# Antibody Fv design against a Vulcanisaeta MoaD family protein

Target, a MoaD family protein from Vulcanisaeta: MYLITMKVRVVLSANLHELASSVSLVVQVPNEYTVRDLIIKLGELNPEIPKILLRGGELSESYIVIVNGRDIHWLKGLLTNLNDGDEVLIAPKAFIS

Starting Fv, each chain numbered sequentially: VH: QVQLQQSGAELVRPGASVTLSCKASGYDFIKSFMHWVKQTPVHGLEWIGTILAVFDYTAYNQKFKGKAILTAGKSSSTAYMELRSLTSEDSAVYYCTGNTETSSYWGQGTLVTVSA VL: DVVMTQTPLSLPVSLGDQASISCRSSQSLVSTKGETLLHWYLQKPGQSPNLLIYKVSNRASGVPDRFSGSGSGTDFTLKISRVEAEDLGVYFCSQSDSARRTFGGGTKLEIK

Predicted starting complex, target first:
């Protein structure tokens, strides 16, 4: 039985891309990956990324995560499942009017 | 104060492409989502997609993926929408629009007529 | 995607009447943080749409108090207590967050 993987494009804000050494990246992840799982996986680039984004297991109130144009608080929050080809934005709320 | 000035009406043939523009002023265009909306008598208002220029982020209504391509000129504060492979079903008024939590801004609309 | 259904499609009235427009969403519009991002727009003849009510019940700047919005979850209502000539046009409900949005089919408010 083979694992099926998918590709998700992640766009990071300026302060996060400094930690990741990239503004935008394509992440290959297993099917059924959640937003939480993606944030944890970004720790492979720099462990400070999940520390900044997750406060007590919850998304920091200073950040917004948008999946295909929808804020995850309109979805299942951190438990939102990702799909192949998803466009994910992770940014401080302060950088968006 | 806030103004969205759209390009003029287009009369185009089936199979062609057209690019519409929306010049923004009076607010922070780069850090704000800019949306495009299609209006027809049959379907009313349909959201096409959005662009957030500061992060070069776009998201589309699945119905319009491949039909519409959104771009932005940051220095010119201008949003662009290319409509590809035009058919008569693409004949519509197209709006650019943005909003704050408490207010909205709409361009004046651009009529696109696709005619043989 | 969220589907927004408006009724009626056409609402003929006499000036001074009360008018009521219904909007129903295919799923709850309440976020995990308790906000309800349901809005109403008015498009007057020959004009672009313009925001009338945001977040269910809050009037946009300059909107008269004869306009009121109510509802919760999936069922929402816009009321006009005394229709004036300047209120004529097409009313749209909309759900939206920071980016993605959808619109109801519209309700044309017109004179009998």

Every structure and binding judgment here came from computation, not measurement.

## Round 1

Heavy Phe33→Ile replaced a CDR-H1 ring that lay against target Ile66 and Ile96. The result was a far poorer predicted binder and was dropped. No reliable complex emerged, perhaps because a branched side chain could not cover those isoleucines as a flat ring had.

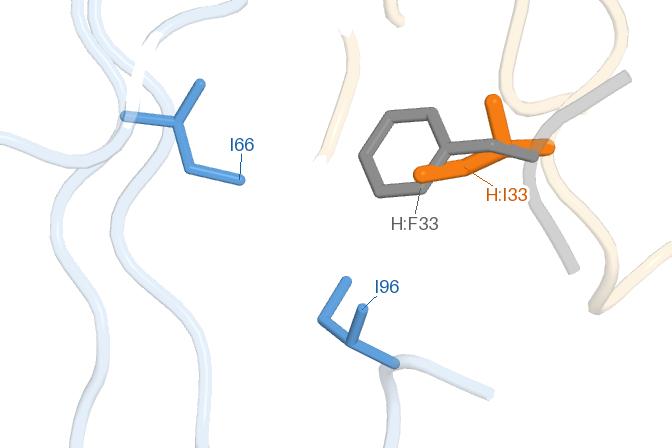
Heavy Phe33→Ile, with the old side chain gray, the new one orange, and target Ile66 and Ile96 blue. These views use one predicted model apiece and draw its polar contacts as dashes; some don't hold up in repeat predictions, and the text doesn't count them.

## Round 2

Heavy Lys31→Arg altered a CDR-H1 residue whose backbone hydrogen-bonded to that of target Ser97. Predicted binding was essentially unchanged, so the baseline stayed. The bond survived, as suited a main-chain interaction, while new contacts from arginine to target Phe95 and heavy Asp28 to target Ser97 brought no evident benefit.

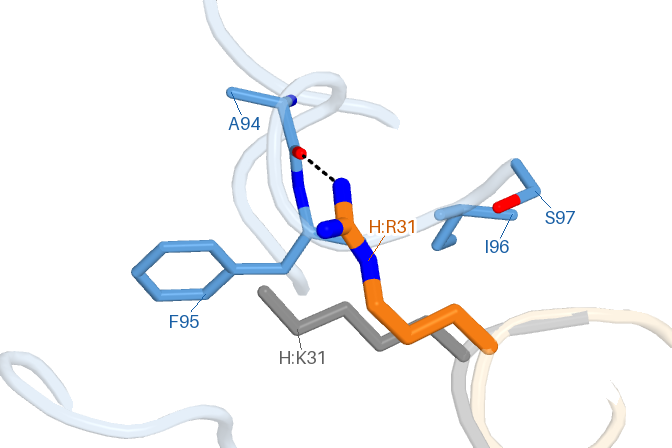
Heavy Lys31→Arg beside target Phe95 and Ser97.

## Round 3

The changes were heavy Val54→Leu/Asn99→Arg and light Ser31→Thr/Ser96→Asp. Heavy Val54 had grazed target Phe95, and heavy Asn99 had no stable partner. Light Ser31 had rested on target Trp74, which light Ser96 only brushed.

This better predicted binder became the baseline. Leucine reached target Phe95 more fully, threonine kept the Trp74 contact, and the other two made no lasting contact. Extra hydrophobic burial may have helped, but no change was isolated.

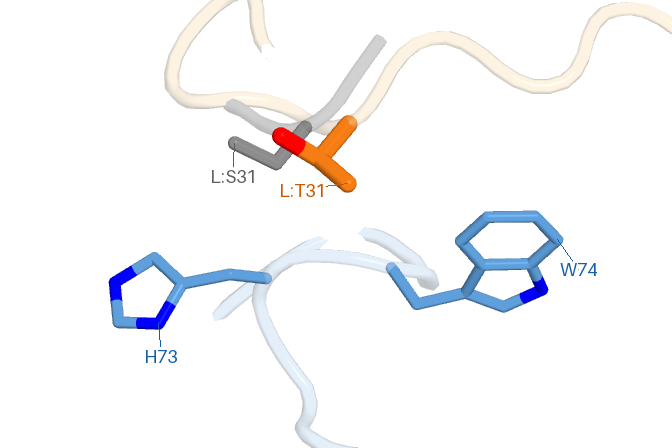
Light Ser31→Thr beside target His73 and Trp74.

## Round 4

Heavy Lys31→Thr came with light Ala99→Pro. The lysine had touched target Phe95 and bonded to Ser97, while the CDR-L3 alanine shared a backbone hydrogen bond with target Gly69. A far poorer predicted binder resulted and was discarded. It could not be placed reliably. Proline's lack of an amide hydrogen was a possible cause, though either change could have mattered.

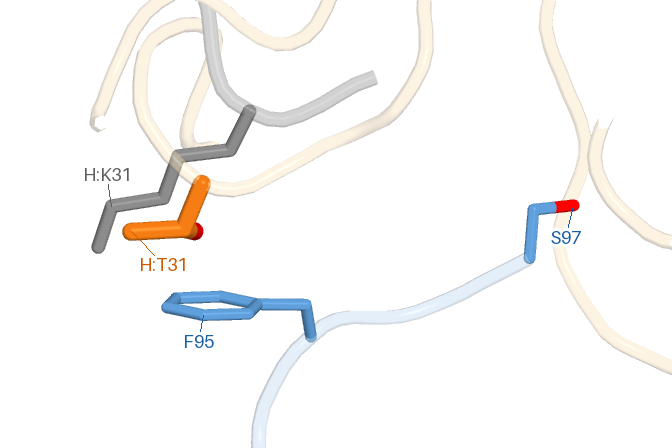
Heavy Lys31→Thr with target Phe95 and Ser97.

## Round 5

Heavy Leu52→Val shortened a CDR-H2 side chain resting on target Ile96. It gave a poorer predicted binder, so leucine stayed. Valine apparently lacked the reach to hold the target, and nearby heavy Leu54 and Tyr57 also lost contacts.

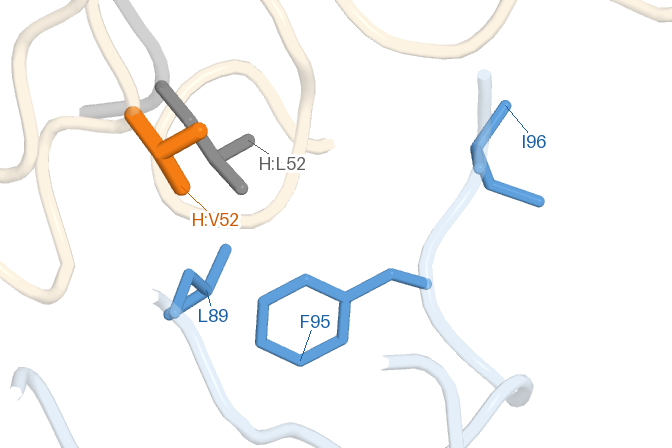
Heavy Leu52→Val near target Leu89, Phe95 and Ile96.

## Round 6

Heavy Phe55→Pro replaced a CDR-H2 ring spanning target Val11, Ser13, Leu89, Ala91 and Phe95. The variant was a better predicted binder and became the baseline.

Proline sat on target strand residues Val11, Leu12, Ser13 and Leu89. Target Ile96 left heavy Leu52 for heavy Val2, Tyr27 and Ser32. Removing the bulky ring probably let the target's C-terminal tail settle in a more favorable place.

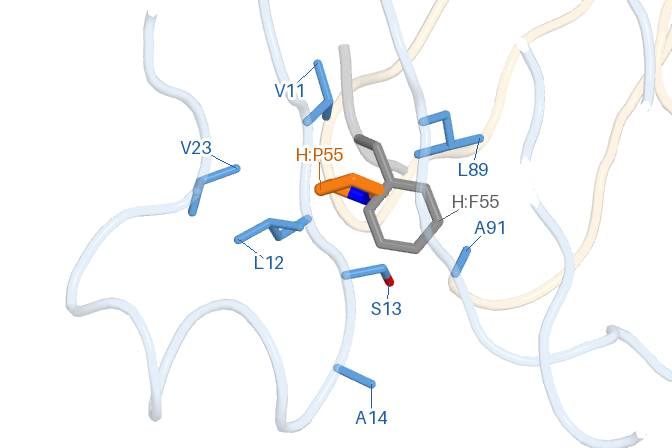
Heavy Phe55→Pro among target Val11, Leu12, Ser13 and Leu89.

## Round 7

Light Asp97→Pro replaced the CDR-L3 salt-bridge partner of target Arg70. This was a comparable predicted binder and was not adopted. Proline touched target Trp74 and made a backbone hydrogen bond with Asp71, plausibly offsetting the lost charge pair.

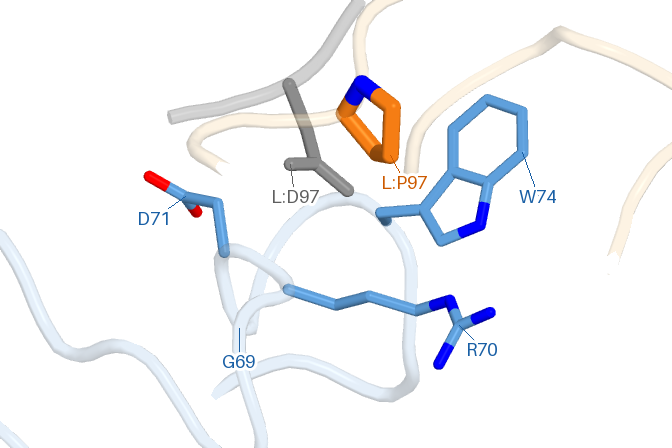
Light Asp97→Pro near target Arg70, Asp71 and Trp74.

## Round 8

Light Ser98→Leu changed a residue that touched target Ile66 and hydrogen-bonded to Asp71. Predicted binding stayed about level, and serine was retained. Leucine contacted target Ile64, Ile66 and Asp71, apparently trading a polar bond for hydrophobic contact of similar value.

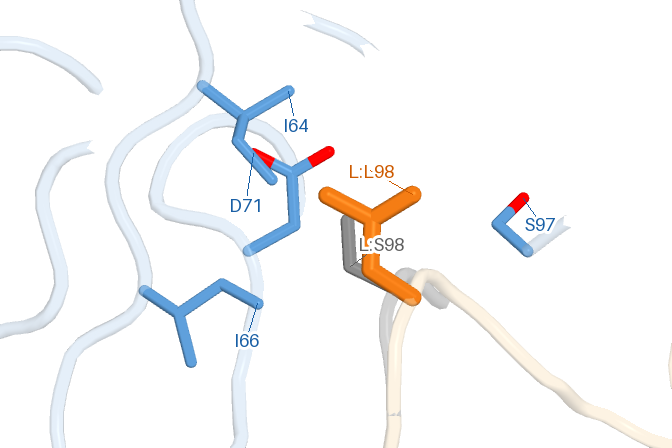
Light Ser98→Leu beside target Ile64, Ile66 and Asp71.

## Round 9

Heavy Arg99→Asn reverted a CDR-H3 residue whose backbone now bonded to target Ser97. The reversion was a poorer predicted binder, so arginine remained. Asparagine bonded to the target Ile96 backbone instead, and heavy Thr100 switched from target Phe95 to Ile96. Arginine may therefore have positioned the tail indirectly.

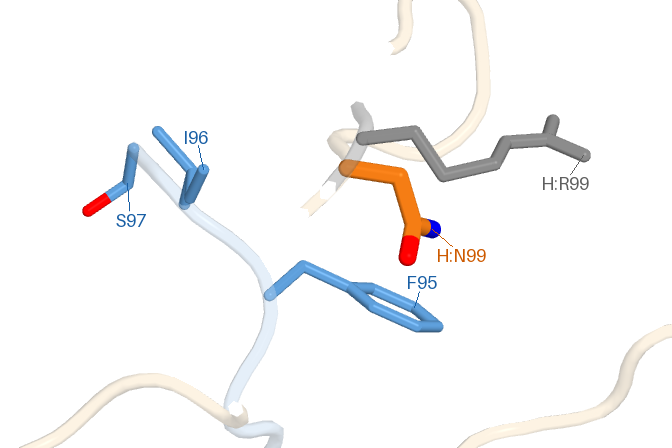
Heavy Arg99→Asn with target Phe95, Ile96 and Ser97.

## Round 10

Heavy Phe33→Leu/Tyr105→Ala replaced two aromatics. The phenylalanine had touched target Ile64, Ile66, Leu89 and Ser97 and bonded through its backbone to Ile96, on which the tyrosine rested. The pair made a poorer predicted binder and was set aside. Leucine kept only target Ser97, and alanine had no stable partner, so lost packing at either site could have been responsible.

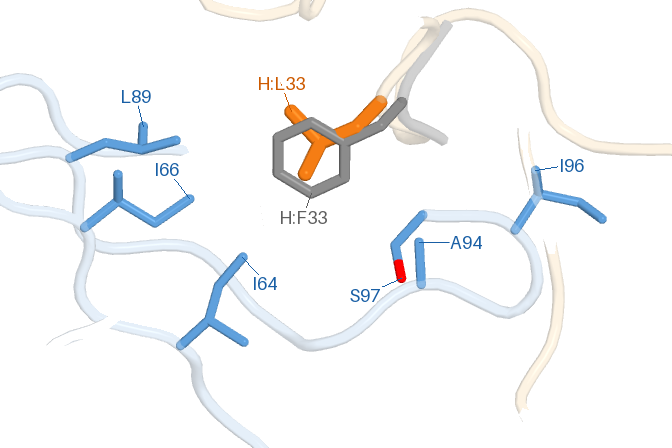
Heavy Phe33→Leu near target Ile64, Ile66, Leu89 and Ser97.

## Round 11

Heavy Pro55→Phe was paired with light Thr32→Ile. Proline had covered the target strands around Val11 and Leu89, while the CDR-L1 threonine hydrogen-bonded to target His73 and touched Lys76.

The baseline held, as this was a poorer predicted binder. Target Ile96 returned to heavy Leu52, and the new isoleucine, lacking a hydroxyl, lost one bond to target His73. Both effects may have contributed.

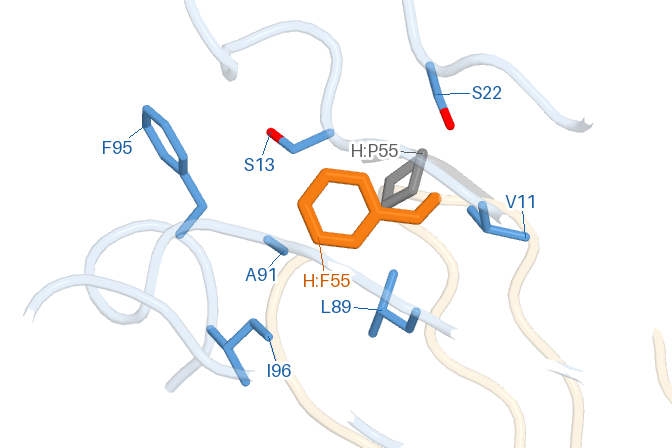
Heavy Pro55→Phe among target Ser13, Leu89, Phe95 and Ile96.

## Round 12

This round tested heavy Tyr57→Arg/Thr58→Ser/Arg99→Phe/Tyr105→Glu. In order, the old residues had leaned on target Leu89, grazed Glu87, bonded to Ser97 and touched Ile96. The design was dropped as a far poorer predicted binder. No dependable complex was modelled. Placing charges beside hydrophobic target residues may have hurt, but the four effects were inseparable.

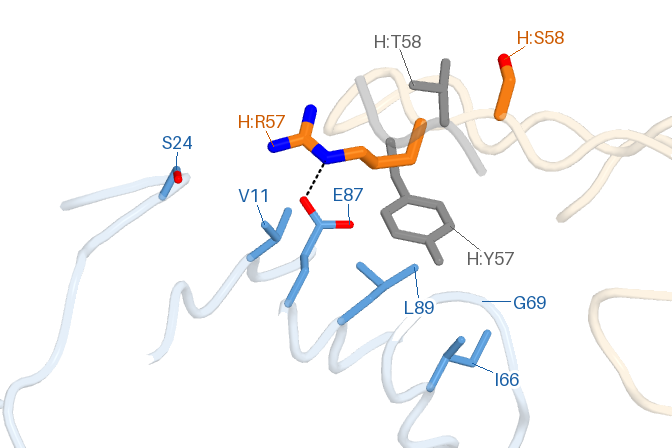
Heavy Tyr57→Arg/Thr58→Ser with target Gly69, Glu87 and Leu89.

## Round 13

Heavy Phe33→Trp accompanied light Leu37→Thr. The phenylalanine had covered target Ile64, Ile66, Leu89 and Ser97, and the leucine had met target Trp74. Together they gave a better predicted binder, the new baseline.

Tryptophan kept the same partners, while threonine only brushed target Trp74. Light Thr31 gained contact with that ring, and light Arg101 bonded to the target Ser97 backbone. Either the larger aromatic or light-chain repacking could have explained the gain.

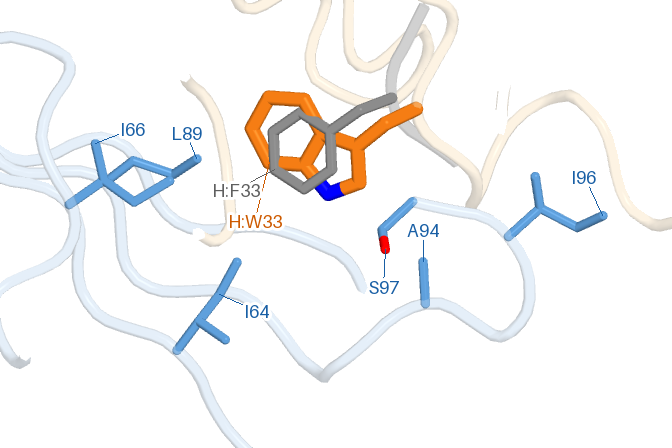
Heavy Phe33→Trp beside target Ile64, Ile66, Leu89 and Ile96.

## Round 14

Heavy Trp33→Ser and light Thr37→Ile changed the ring on target Ile64, Ile66 and Leu89 and the residue skimming target Trp74. This far poorer predicted binder was not kept. Isoleucine reached target Trp74, but serine contacted only the tail. Uncovering the hydrophobic strands was a plausible cause, though it was not tested separately.

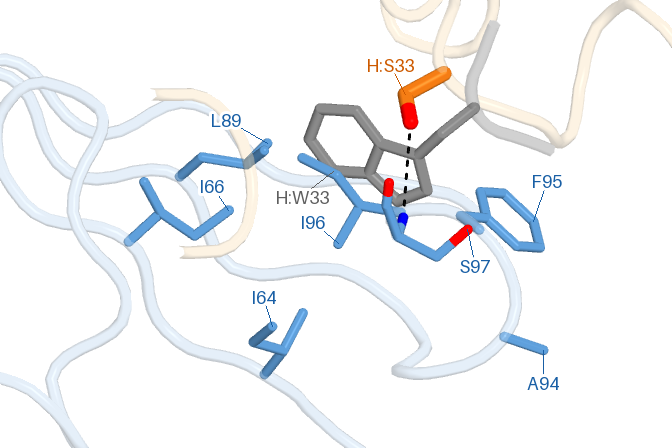
Heavy Trp33→Ser near target Ile66, Leu89, Phe95 and Ile96.

## Round 15

Heavy Trp33→Phe, alone, swapped the ring covering target Ile64, Ile66, Leu89 and Ser97. It was a similar predicted binder, and tryptophan stayed. Phenylalanine held those contacts and added target Ala94. The rings seemed interchangeable, pointing to light Leu37→Thr as the likelier source of the round 13 gain.

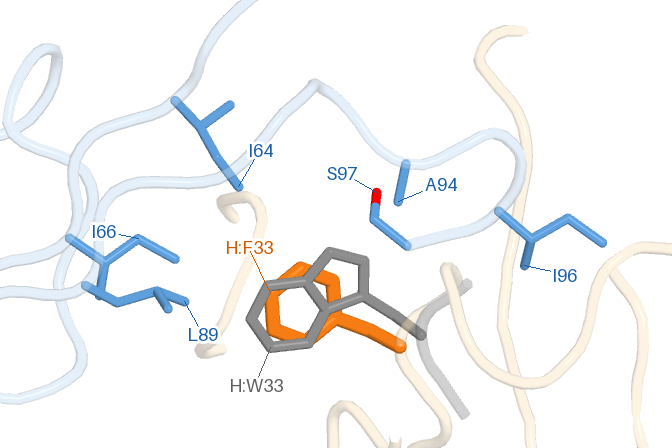
Heavy Trp33→Phe with target Ile64, Ile66, Leu89 and Ala94.

## Round 16

Heavy Tyr57→Val was combined with light Thr32→Phe. Tyrosine had touched target Leu89 and bonded to the Gly69 backbone, while threonine hydrogen-bonded to both the backbone and side chain of target His73.

The outcome was a far poorer predicted binder, leaving the baseline in place. Valine met target Val11 and Leu89 but lost Gly69. Phenylalanine kept only target Lys76 and the main-chain bond to His73. Losing the two hydroxyls probably contributed, in unknown shares.

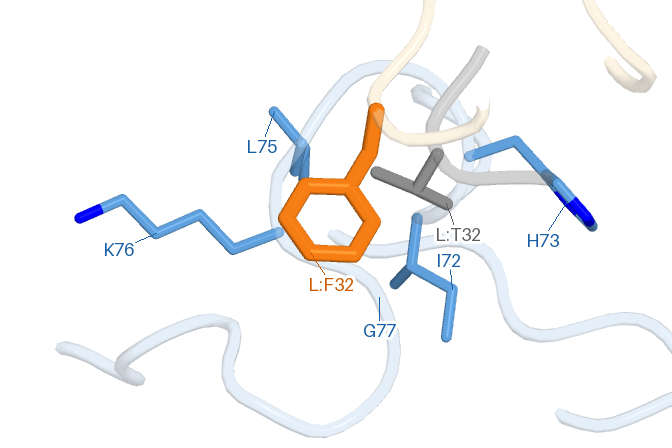
Light Thr32→Phe beside target His73 and Lys76.

## Round 17

Heavy Pro55→Phe/Arg99→Asn joined light Thr37→Leu/Arg101→Gln. Proline had rested on target Val11, Ser13 and Leu89, threonine had grazed Trp74, and both arginines had bonded to Ser97.

The combination was rejected as a far poorer predicted binder. The Fv shifted, neither arginine's replacement held the target, and target Ile96 moved back toward heavy Leu52 and Phe55. Disrupting the tail's placement likely outweighed leucine's regained contact with target Trp74.

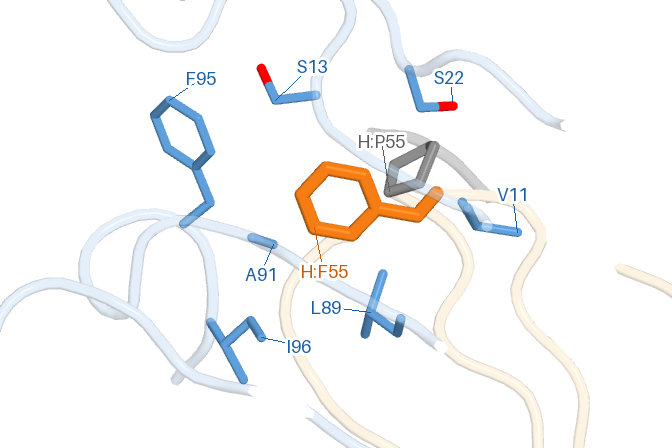
Heavy Pro55→Phe near target Ser22, Leu89, Phe95 and Ile96.

## The resulting design

The best design came from round 13: VH: QVQLQQSGAELVRPGASVTLSCKASGYDFIKSWMHWVKQTPVHGLEWIGTILALPDYTAYNQKFKGKAILTAGKSSSTAYMELRSLTSEDSAVYYCTGRTETSSYWGQGTLVTVSA VL: DVVMTQTPLSLPVSLGDQASISCRSSQSLVTTKGETTLHWYLQKPGQSPNLLIYKVSNRASGVPDRFSGSGSGTDFTLKISRVEAEDLGVYFCSQDDSARRTFGGGTKLEIK

It carried heavy Phe33→Trp/Val54→Leu/Phe55→Pro/Asn99→Arg and light Ser31→Thr/Leu37→Thr/Ser96→Asp. It was a far better predicted binder than the starting Fv, with a confidently modelled interface.

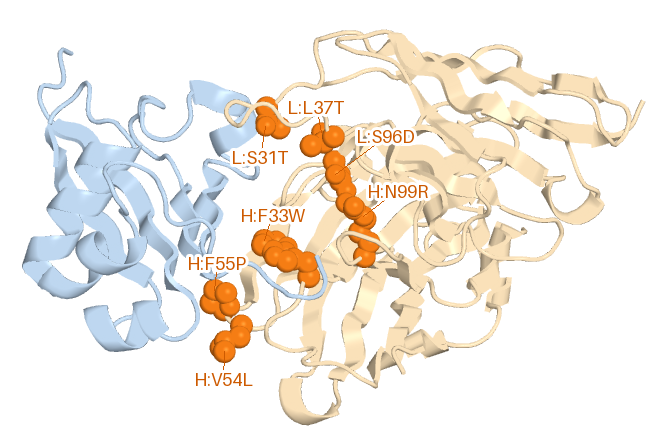
The final complex, with the target pale blue, the binder pale orange and side chains differing from the start as orange spheres.

On the target's hydrophobic strands, the predictions favored tryptophan or phenylalanine at heavy 33, over target Ile64, Ile66 and Leu89, and a compact proline at heavy 55. They favored arginine at heavy 99, with target Ile96 nestled among heavy Val2, Tyr27, Ser32 and Tyr105.

Less directly, they supported hydroxyl-bearing residues at heavy 57 (tyrosine) and light 32 (threonine), facing target Gly69 and His73, and a small threonine at light 37 beside target Trp74. Light 97 and 98 each tolerated a nonpolar replacement.

The predictions disfavored isoleucine at heavy 33, phenylalanine at heavy 55, asparagine at heavy 99 and, before the tail moved, valine at heavy 52. Combined changes also cautioned against other nonaromatics at heavy 33, charges at heavy 57 and 105, hydrophobic residues at light 32 and proline at light 99.